Side-chain swaps in a minibinder against a DUF2849 domain-containing protein

The target, a DUF2849 domain-containing protein from Alphaproteobacteria: MVVKVLTANRLIDGQAVWLGADGSWQETINGALVARHAEAVSALEDAGKVAAKANLVVDVNLIDVEERDEGLYPIRLRERIRLSGPTIITLGQSFLKQAS

The starting 94-residue minibinder: SLKEKIYSKIYKYFGKHPKILKFILEFILKEYELELKNLKSEEDKKEMKEMINDIKDTLSNEEKVSNIEAVLSLIKKVSGISPINLFYRVKKAQ

Predicted starting complex, target first:
């Protein structure tokens, strides 16, 4: 079943985050607030607008995910990469070695 | 706005260091060409090929690869690494 979750990037450090069921922005998709209906989707959008206006996050986006036995699975490859792609530490280390 | 001030600082920094973003794009391209071999879904392969082509198109075009905003936007689009996050990591590693 395909449902929606809200993602963004935290303003102060740019970290990819997902809006949790407890109202906090979390660094994993686990525990993200799932919207199954249009009213729930509107609530996600409103929460994103509030957080963006408060300078907590940027690039607020609704994404499609599947609920699977092993957890939430984003439908788009780029959103799966965003979960588990190169970490900022790994990318930075590789860049520095090649730039030097 | 606060967002605009932060991004202005980021654009100014990468404007002074044009080789950094090119190296990052080249690194991402290499990783994605390898990962394409491991993808099994035809939709995933198609999406990865599109991202690879976007990176190649930018790297082969001097005007595009010199456009700091465009390159940062591409890096975010294909990797999910925001310009803010990238800036802090690059600055810290020096």

The starting binder covered target loops around Leu11 to Gly14 and Asn55 to Asp59, an arginine-rich stretch from target Arg76 to Arg82, and helical target residues including Ile88 and Phe95. All structures and effects described here were computed, not measured. Each variant was made from, and compared with, the best design so far, called the template. Residues belong to the binder unless marked as the target's.

The first variant swapped Asn85 to Phe and Arg89 to Lys in helix 6. Asn85 had hydrogen-bonded to the target Asp13 backbone, and Arg89 had rested against target Ile88 and Ile89. The pair was a predicted winner for binding and became the template. Phe85 lay against target Gly14 and Pro86, while Lys89 only grazed target Leu96. Added nonpolar contact may have outweighed the lost hydrogen bond, although neither swap was tested alone.

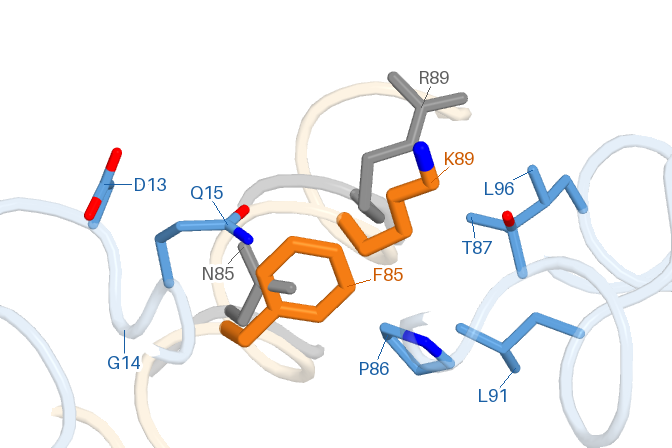
Asn85 to Phe and Arg89 to Lys, with old side chains in gray, new ones in orange, and target residues including Asp13, Gly14, Pro86 and Leu96 in blue. The close-ups each come from a single predicted structure, whose polar contacts are dashed; a bond that most other predictions lack is treated as absent in the text.

The next variant combined Leu2 to Ser, Phe27 to Thr, Ile81 to Tyr and Ser82 to Phe. Leu2 had contacted target Leu11 and Asn55, and Phe27 had brushed target Leu91. In the loop before helix 6, Ile81 had met target Pro86, and Ser82 target Asn9 and Gly14. With these installed, the binder was predicted to be inferior. Ser2 kept only faint contact, Tyr81 met target Ile88 and Leu91, and Phe82 exchanged target Gly14 for Asp59. Poorer cover of target Leu11 or excess bulk in the loop could have been responsible.

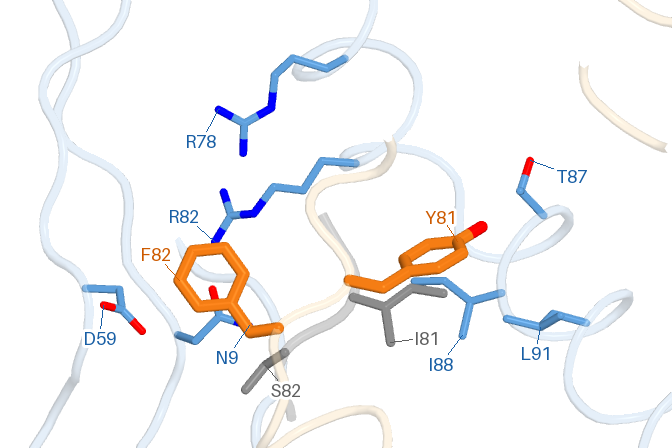
Ser82 to Phe and Ile81 to Tyr, near target Asn9, Asp59, Ile88 and Leu91.

Phe23 to Asn, Phe27 to His, Glu43 to Ile and Phe85 to Arg followed. Phe23 had touched target Phe95, Phe27 had skimmed target Leu91, and Phe85 had covered target Gly14 and Pro86; Glu43 had no lasting partner. Compared with the template, the swaps produced about equivalent predicted binding and were not kept. Asn23 hydrogen-bonded to the target Ala99 backbone and Arg85 to target Gln15, perhaps merely offsetting lost aromatic contact.

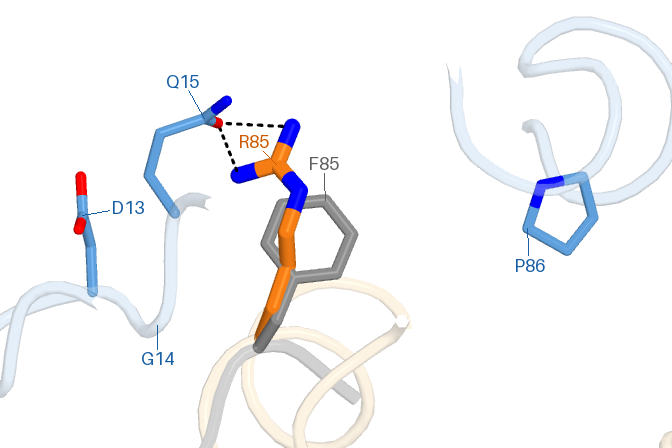
Phe85 to Arg, near target Gly14, Gln15 and Pro86.

Another variant carried Ile24 to Val, Lys76 to Tyr, Tyr88 to Leu and Val90 to Ala. Lys76, in helix 5, had touched target Asp59 but lay near the like charge of target Arg82. Tyr88 had met target Asp13, while Ile24 and Val90 made no consistent contact. This set was a winner for predicted binding and became the template. Tyr76 hydrogen-bonded to target Asn9, lay against target Asp59 and Arg78, and bonded to that arginine through its own backbone. Leu88 still met target Asp13, and the other two made marginal contacts. Replacing a repelled charge with a hydrogen-bonding ring was a plausible cause, though it was not isolated.

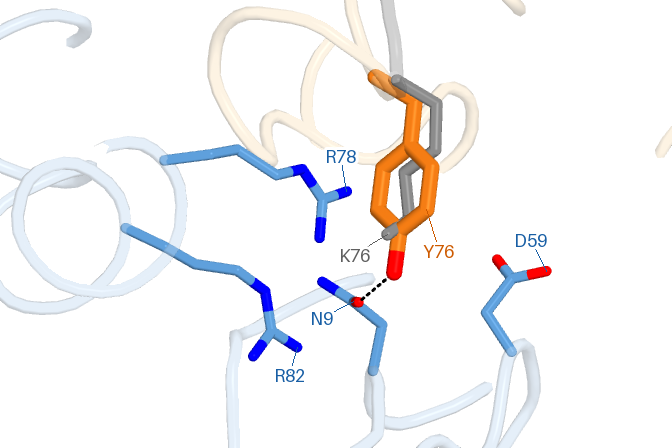
Lys76 to Tyr, near target Asn9, Asp59, Arg78 and Arg82.

Ile28 to Leu in helix 2 and Lys40 to Thr in the following loop altered residues with no stable target contact. With both installed, the binder was predicted to be about equivalent, and the template stayed. Neither new side chain engaged the target, which probably explained the result.

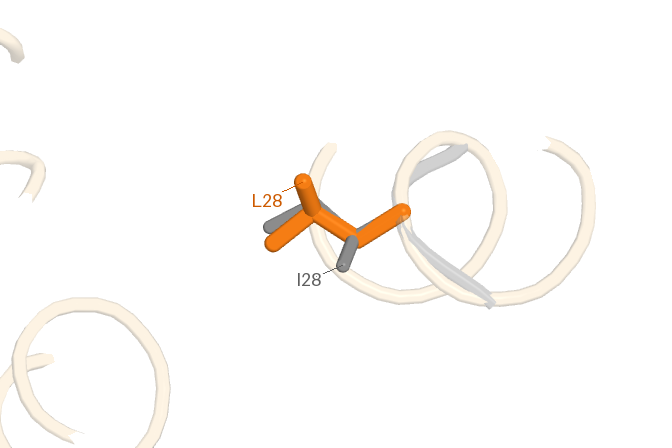
Ile28 to Leu, with no target residue close enough to draw.

Glu47 to His, Val78 to Leu, Ser82 to Gly and Leu88 to Phe came next. Glu47, in helix 3, had formed a salt bridge with target Arg76 and hydrogen bonds to the backbone of target Leu77 and Arg78. Val78 had grazed target Arg78, Ser82 had met target Asn9 and Gly14, and Leu88 target Asp13. Against the template, these produced far looser predicted binding. His47 and Gly82 scarcely reached the target, while contacts at the other two positions changed little. Losing the carboxylate, well suited to both arginine and backbone amides, was a likely cost.

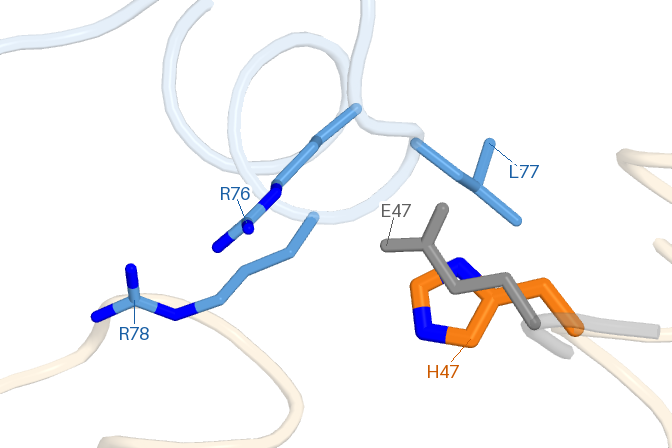
Glu47 to His, near target Arg76, Leu77 and Arg78.

Leu2 to Gln in helix 1 was paired with Met48 to Ile in helix 3. Leu2 had lain against target Leu11 and Asn55, and Met48 against target Leu77. The pair was neutral for predicted binding and was set aside. Both positions kept their partners, and Gln2 added a hydrogen bond to target Asn55, which may have offered little over bonding to water.

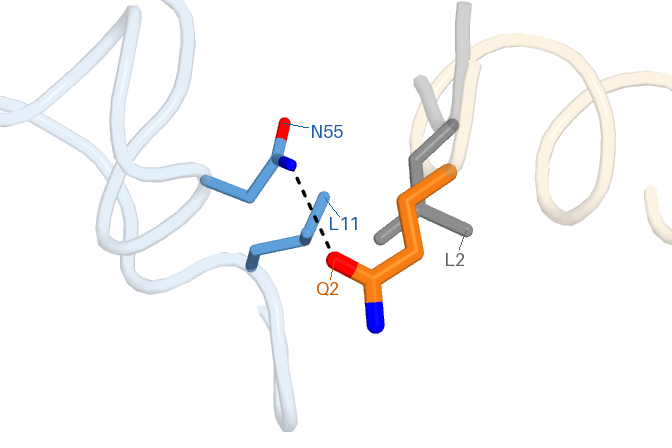
Leu2 to Gln, near target Leu11 and Asn55.

Tyr76 to Lys was then combined with Ser82 to Tyr. Tyr76 had linked target Asn9, Asp59 and Arg78, and Ser82 had sat against target Asn9 and Gly14. With these in place, the binder was expected to prove far inferior. Lys76 formed a salt bridge with target Asp59 and Tyr82 a hydrogen bond with target Gln15, but the binder shifted and Ile84 left target Leu11. The new bonds apparently could not make up for losing the Tyr76 network, enlarging residue 82, or both.

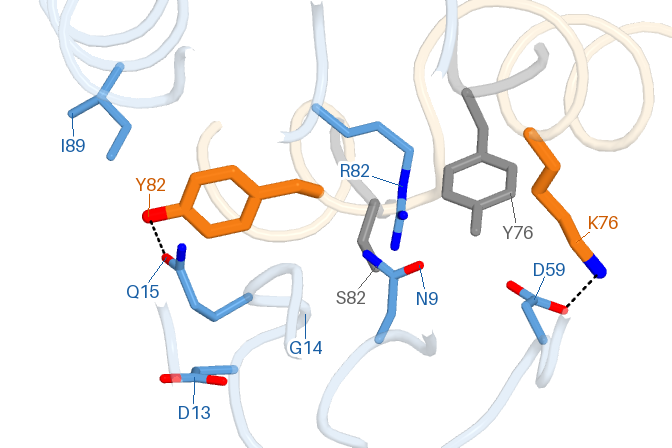
Ser82 to Tyr and Tyr76 to Lys, near target Asn9, Gly14, Gln15 and Asp59.

Ile6 to Thr, Lys19 to Glu, Val24 to Thr and Phe27 to Val altered the first two helices. Ile6 had contacted target Leu11, and Phe27 target Ile88 and Phe95; Lys19 had brushed target Ala99, and Val24 target Phe95 and Leu96. Modelled binding was about equivalent to that of the template, which was retained. Thr6 still met target Leu11 and Val27 found target Leu91, suggesting that smaller side chains sufficed here.

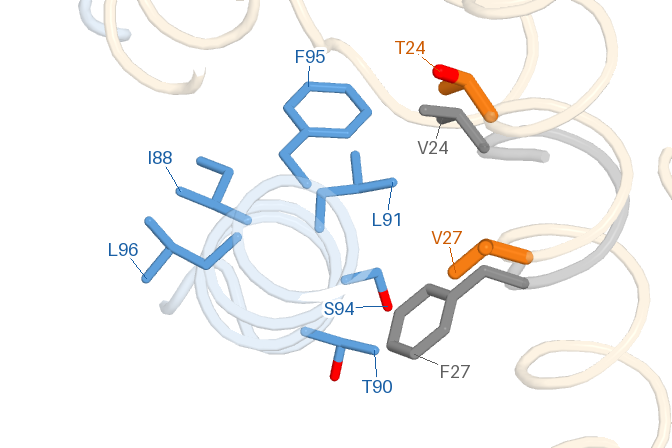
Phe27 to Val and Val24 to Thr, near target Ile88, Leu91 and Phe95.

The next swaps were Ile20 to Thr, Glu47 to Trp, Lys77 to Trp and Ser82 to Tyr. Ile20 had touched target Ser100, Glu47 had held target Arg76 through Arg78, the Lys77 backbone had bonded to target Arg78, and Ser82 had met target Asn9 and Gly14. The set was a predicted loser for binding. Trp47 spread over target Leu77, Arg78 and Ile81 without the glutamate's polar bonds. Trp77 kept the backbone bond, Tyr82 added target Val58, and Thr20 made only light contact. Extra surface seemed a poor substitute for the bonds of Glu47, although the other swaps may have contributed.

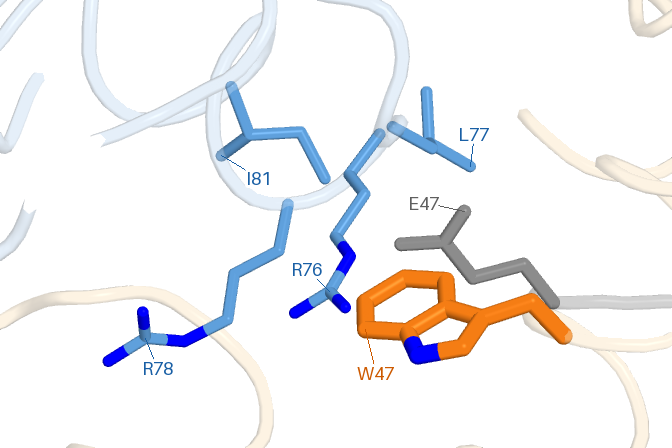
Glu47 to Trp, near target Arg76, Leu77, Arg78 and Ile81.

Leu36 to Tyr in helix 2 and Ala70 to Ile in helix 5 enlarged residues that had no regular target partner. With both installed, the binder was predicted to be roughly equivalent, and neither was kept. The larger side chains also stayed clear of the target, presumably too distant to matter.

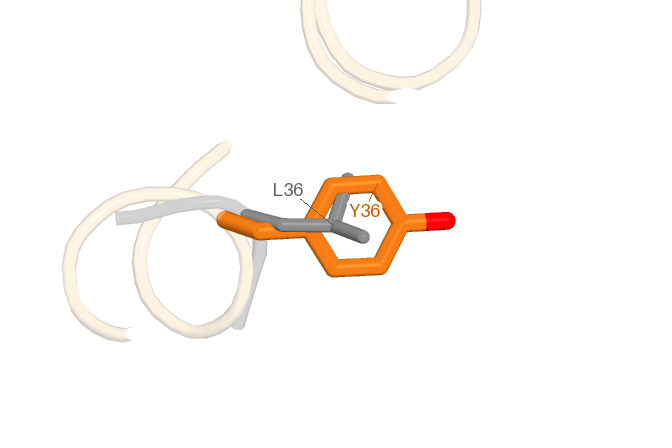
Leu36 to Tyr, with no target residue near enough to show.

Ile20 to Tyr came with Phe85 to Ser. Ile20 had contacted target Ser100, and Phe85 target Gly14 and Ile89. Computed binding was about equivalent, so the template stood. Tyr20 moved to target Leu96, and Ser85 kept only target Gly14. The ring at position 85 thus appeared dispensable in this template, unless Tyr20 compensated.

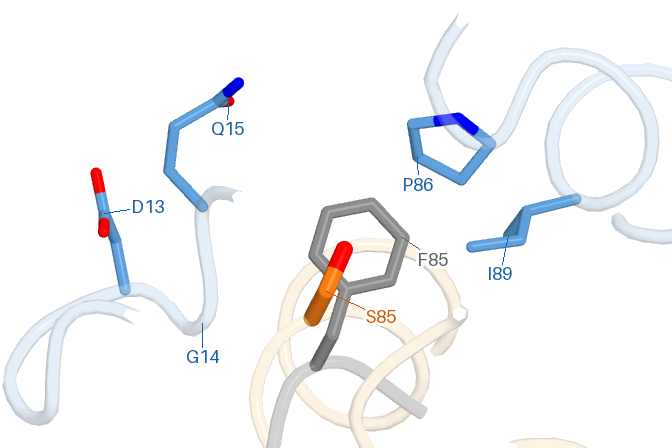
Phe85 to Ser, near target Gly14 and Ile89.

Glu35 to Met in helix 2 and Thr58 to Val in helix 3 replaced residues without persistent target contact. The swaps were neutral for predicted binding and were dropped. Met35 reached target Ile81 while Met51 lost target Leu77, possibly an even exchange of nonpolar contacts.

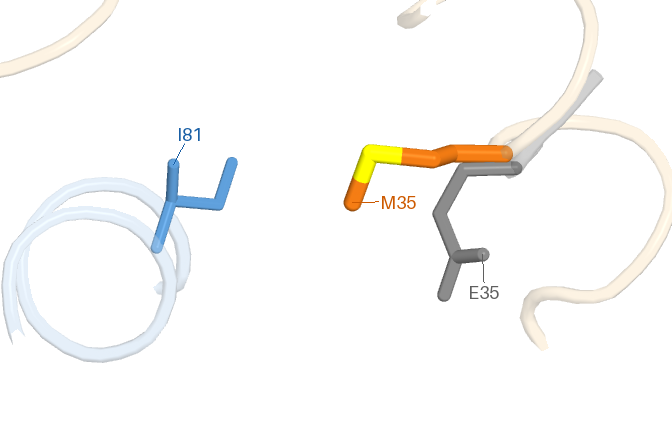
Glu35 to Met, near target Ile81.

Phe23 to Tyr and Leu88 to Asn followed. Phe23 had rested on target Phe95 and Ala99, and Leu88 on target Asp13. Carrying both, the binder was expected to prove about equivalent, and the template remained. Tyr23 preserved the ring's contacts, while Asn88 only skimmed target Ile12 and Asp13, suggesting that close contact there mattered little.

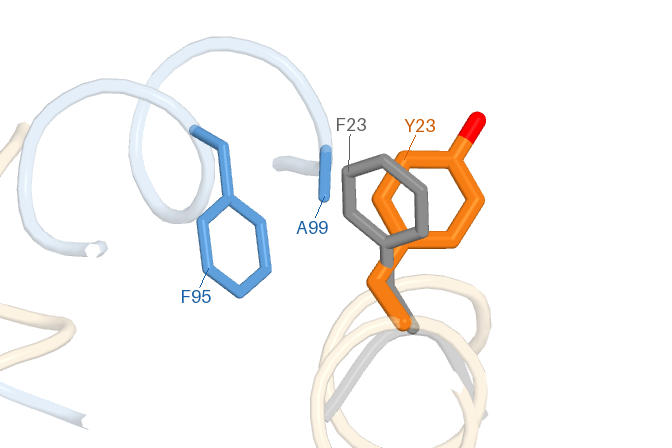
Phe23 to Tyr, near target Phe95 and Ala99.

Leu2 to Ile and Gln94 to Ser changed the ends of the chain, where Leu2 had met target Leu11 and Asn55, and Gln94 had grazed target Ser100. Relative to the template, they produced similar predicted binding and were not adopted. Ile2 retained only target Asn55 and Ser94 disengaged, so the lost contacts were probably minor.

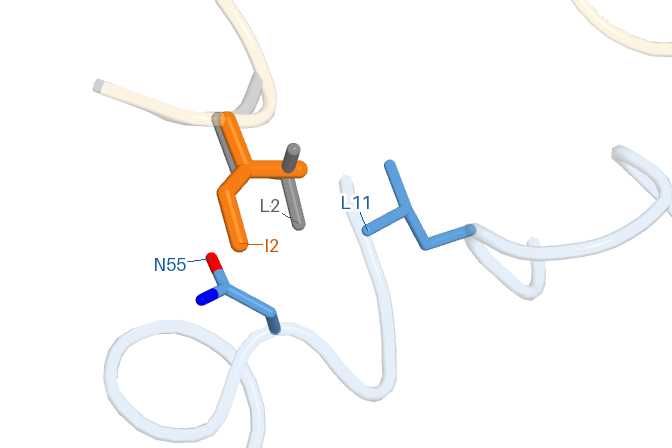
Leu2 to Ile, near target Leu11 and Asn55.

Another variant combined Tyr7 to Val, Glu47 to Ile, Tyr76 to Gln and Ser79 to His. Glu47 had bonded to target Arg76 through Arg78, and Tyr76 to target Asn9 and Arg78. Tyr7 had lightly touched target Val58 and Asp59, and Ser79 target Ile81 and Arg82. The set was a predicted loser for binding by a large margin. Ile47 retained only target Leu77, Gln76 hydrogen-bonded to target Asp59 instead, His79 met target Ile81 and Pro86, and Val7 lost contact. Dismantling both polar networks was the likeliest cause.

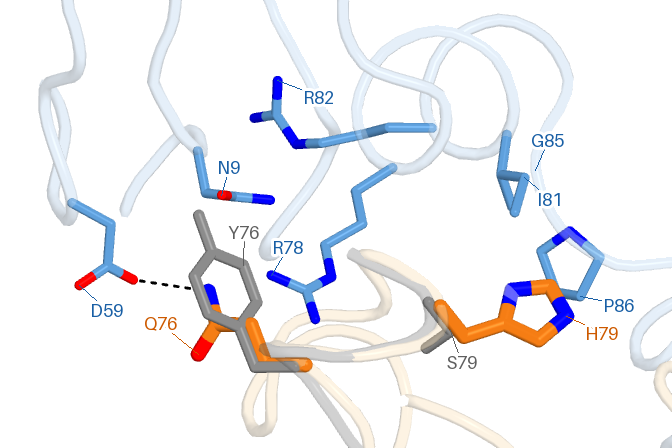
Tyr76 to Gln and Ser79 to His, near target Asn9, Asp59, Arg78, Ile81 and Pro86.

Phe23 to Val and Tyr32 to Asn removed rings from helix 2. Phe23 had touched target Phe95 and Ala99, and Tyr32 target Ile81. With these installed, the binder was predicted to be about equivalent, and the template was kept. Val23 held the same partners and Asn32 had none, implying that neither ring was essential.

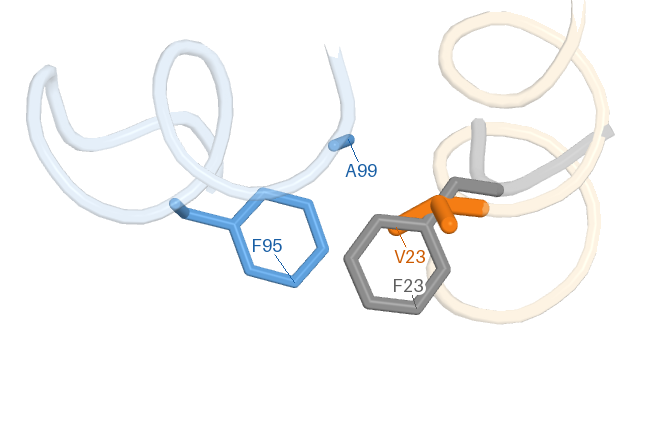
Phe23 to Val, near target Phe95 and Ala99.

The best design carried Ile24 to Val, Lys76 to Tyr, Asn85 to Phe, Tyr88 to Leu, Arg89 to Lys and Val90 to Ala. It was predicted to bind far better than the start, with a confidently modelled interface.

Its sequence: SLKEKIYSKIYKYFGKHPKILKFVLEFILKEYELELKNLKSEEDKKEMKEMINDIKDTLSNEEKVSNIEAVLSLIYKVSGISPIFLFLKAKKAQ

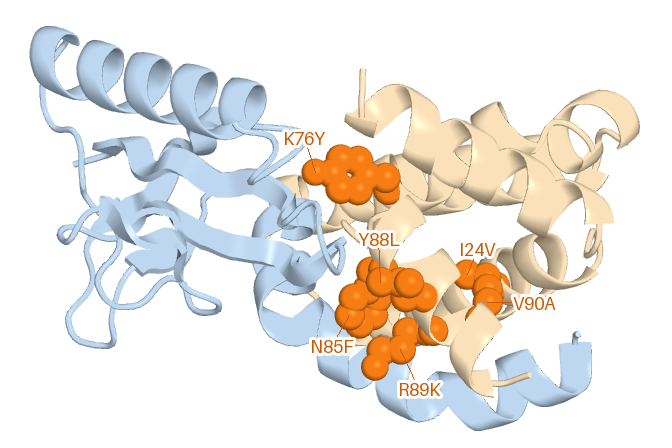
The final complex, with the target in pale blue, the binder in pale orange and side chains that differ from the start as orange spheres.

Overall, the predictions favored a glutamate at position 47, pairing with target Arg76 and the adjoining backbone, and a tyrosine at 76, spanning target Asn9, Asp59 and Arg78 without adding positive charge near target Arg82. They also favored a small serine at 82, against target Asn9 and Gly14. Every variant that replaced one of these residues fared worse, though always alongside other swaps, so their individual roles remained inferences. Nonpolar side chains at 39, 48 and 51 covered target Leu77, and Ile84 covered the target Leu11 loop, but these were little explored. Helix 2 and positions 2, 85 and 88 tolerated varied side chains, and swaps away from the interface offered no predicted gain. The changes to avoid were loss of the carboxylate at 47, lysine or glutamine at 76, and glycine or an aromatic ring at 82.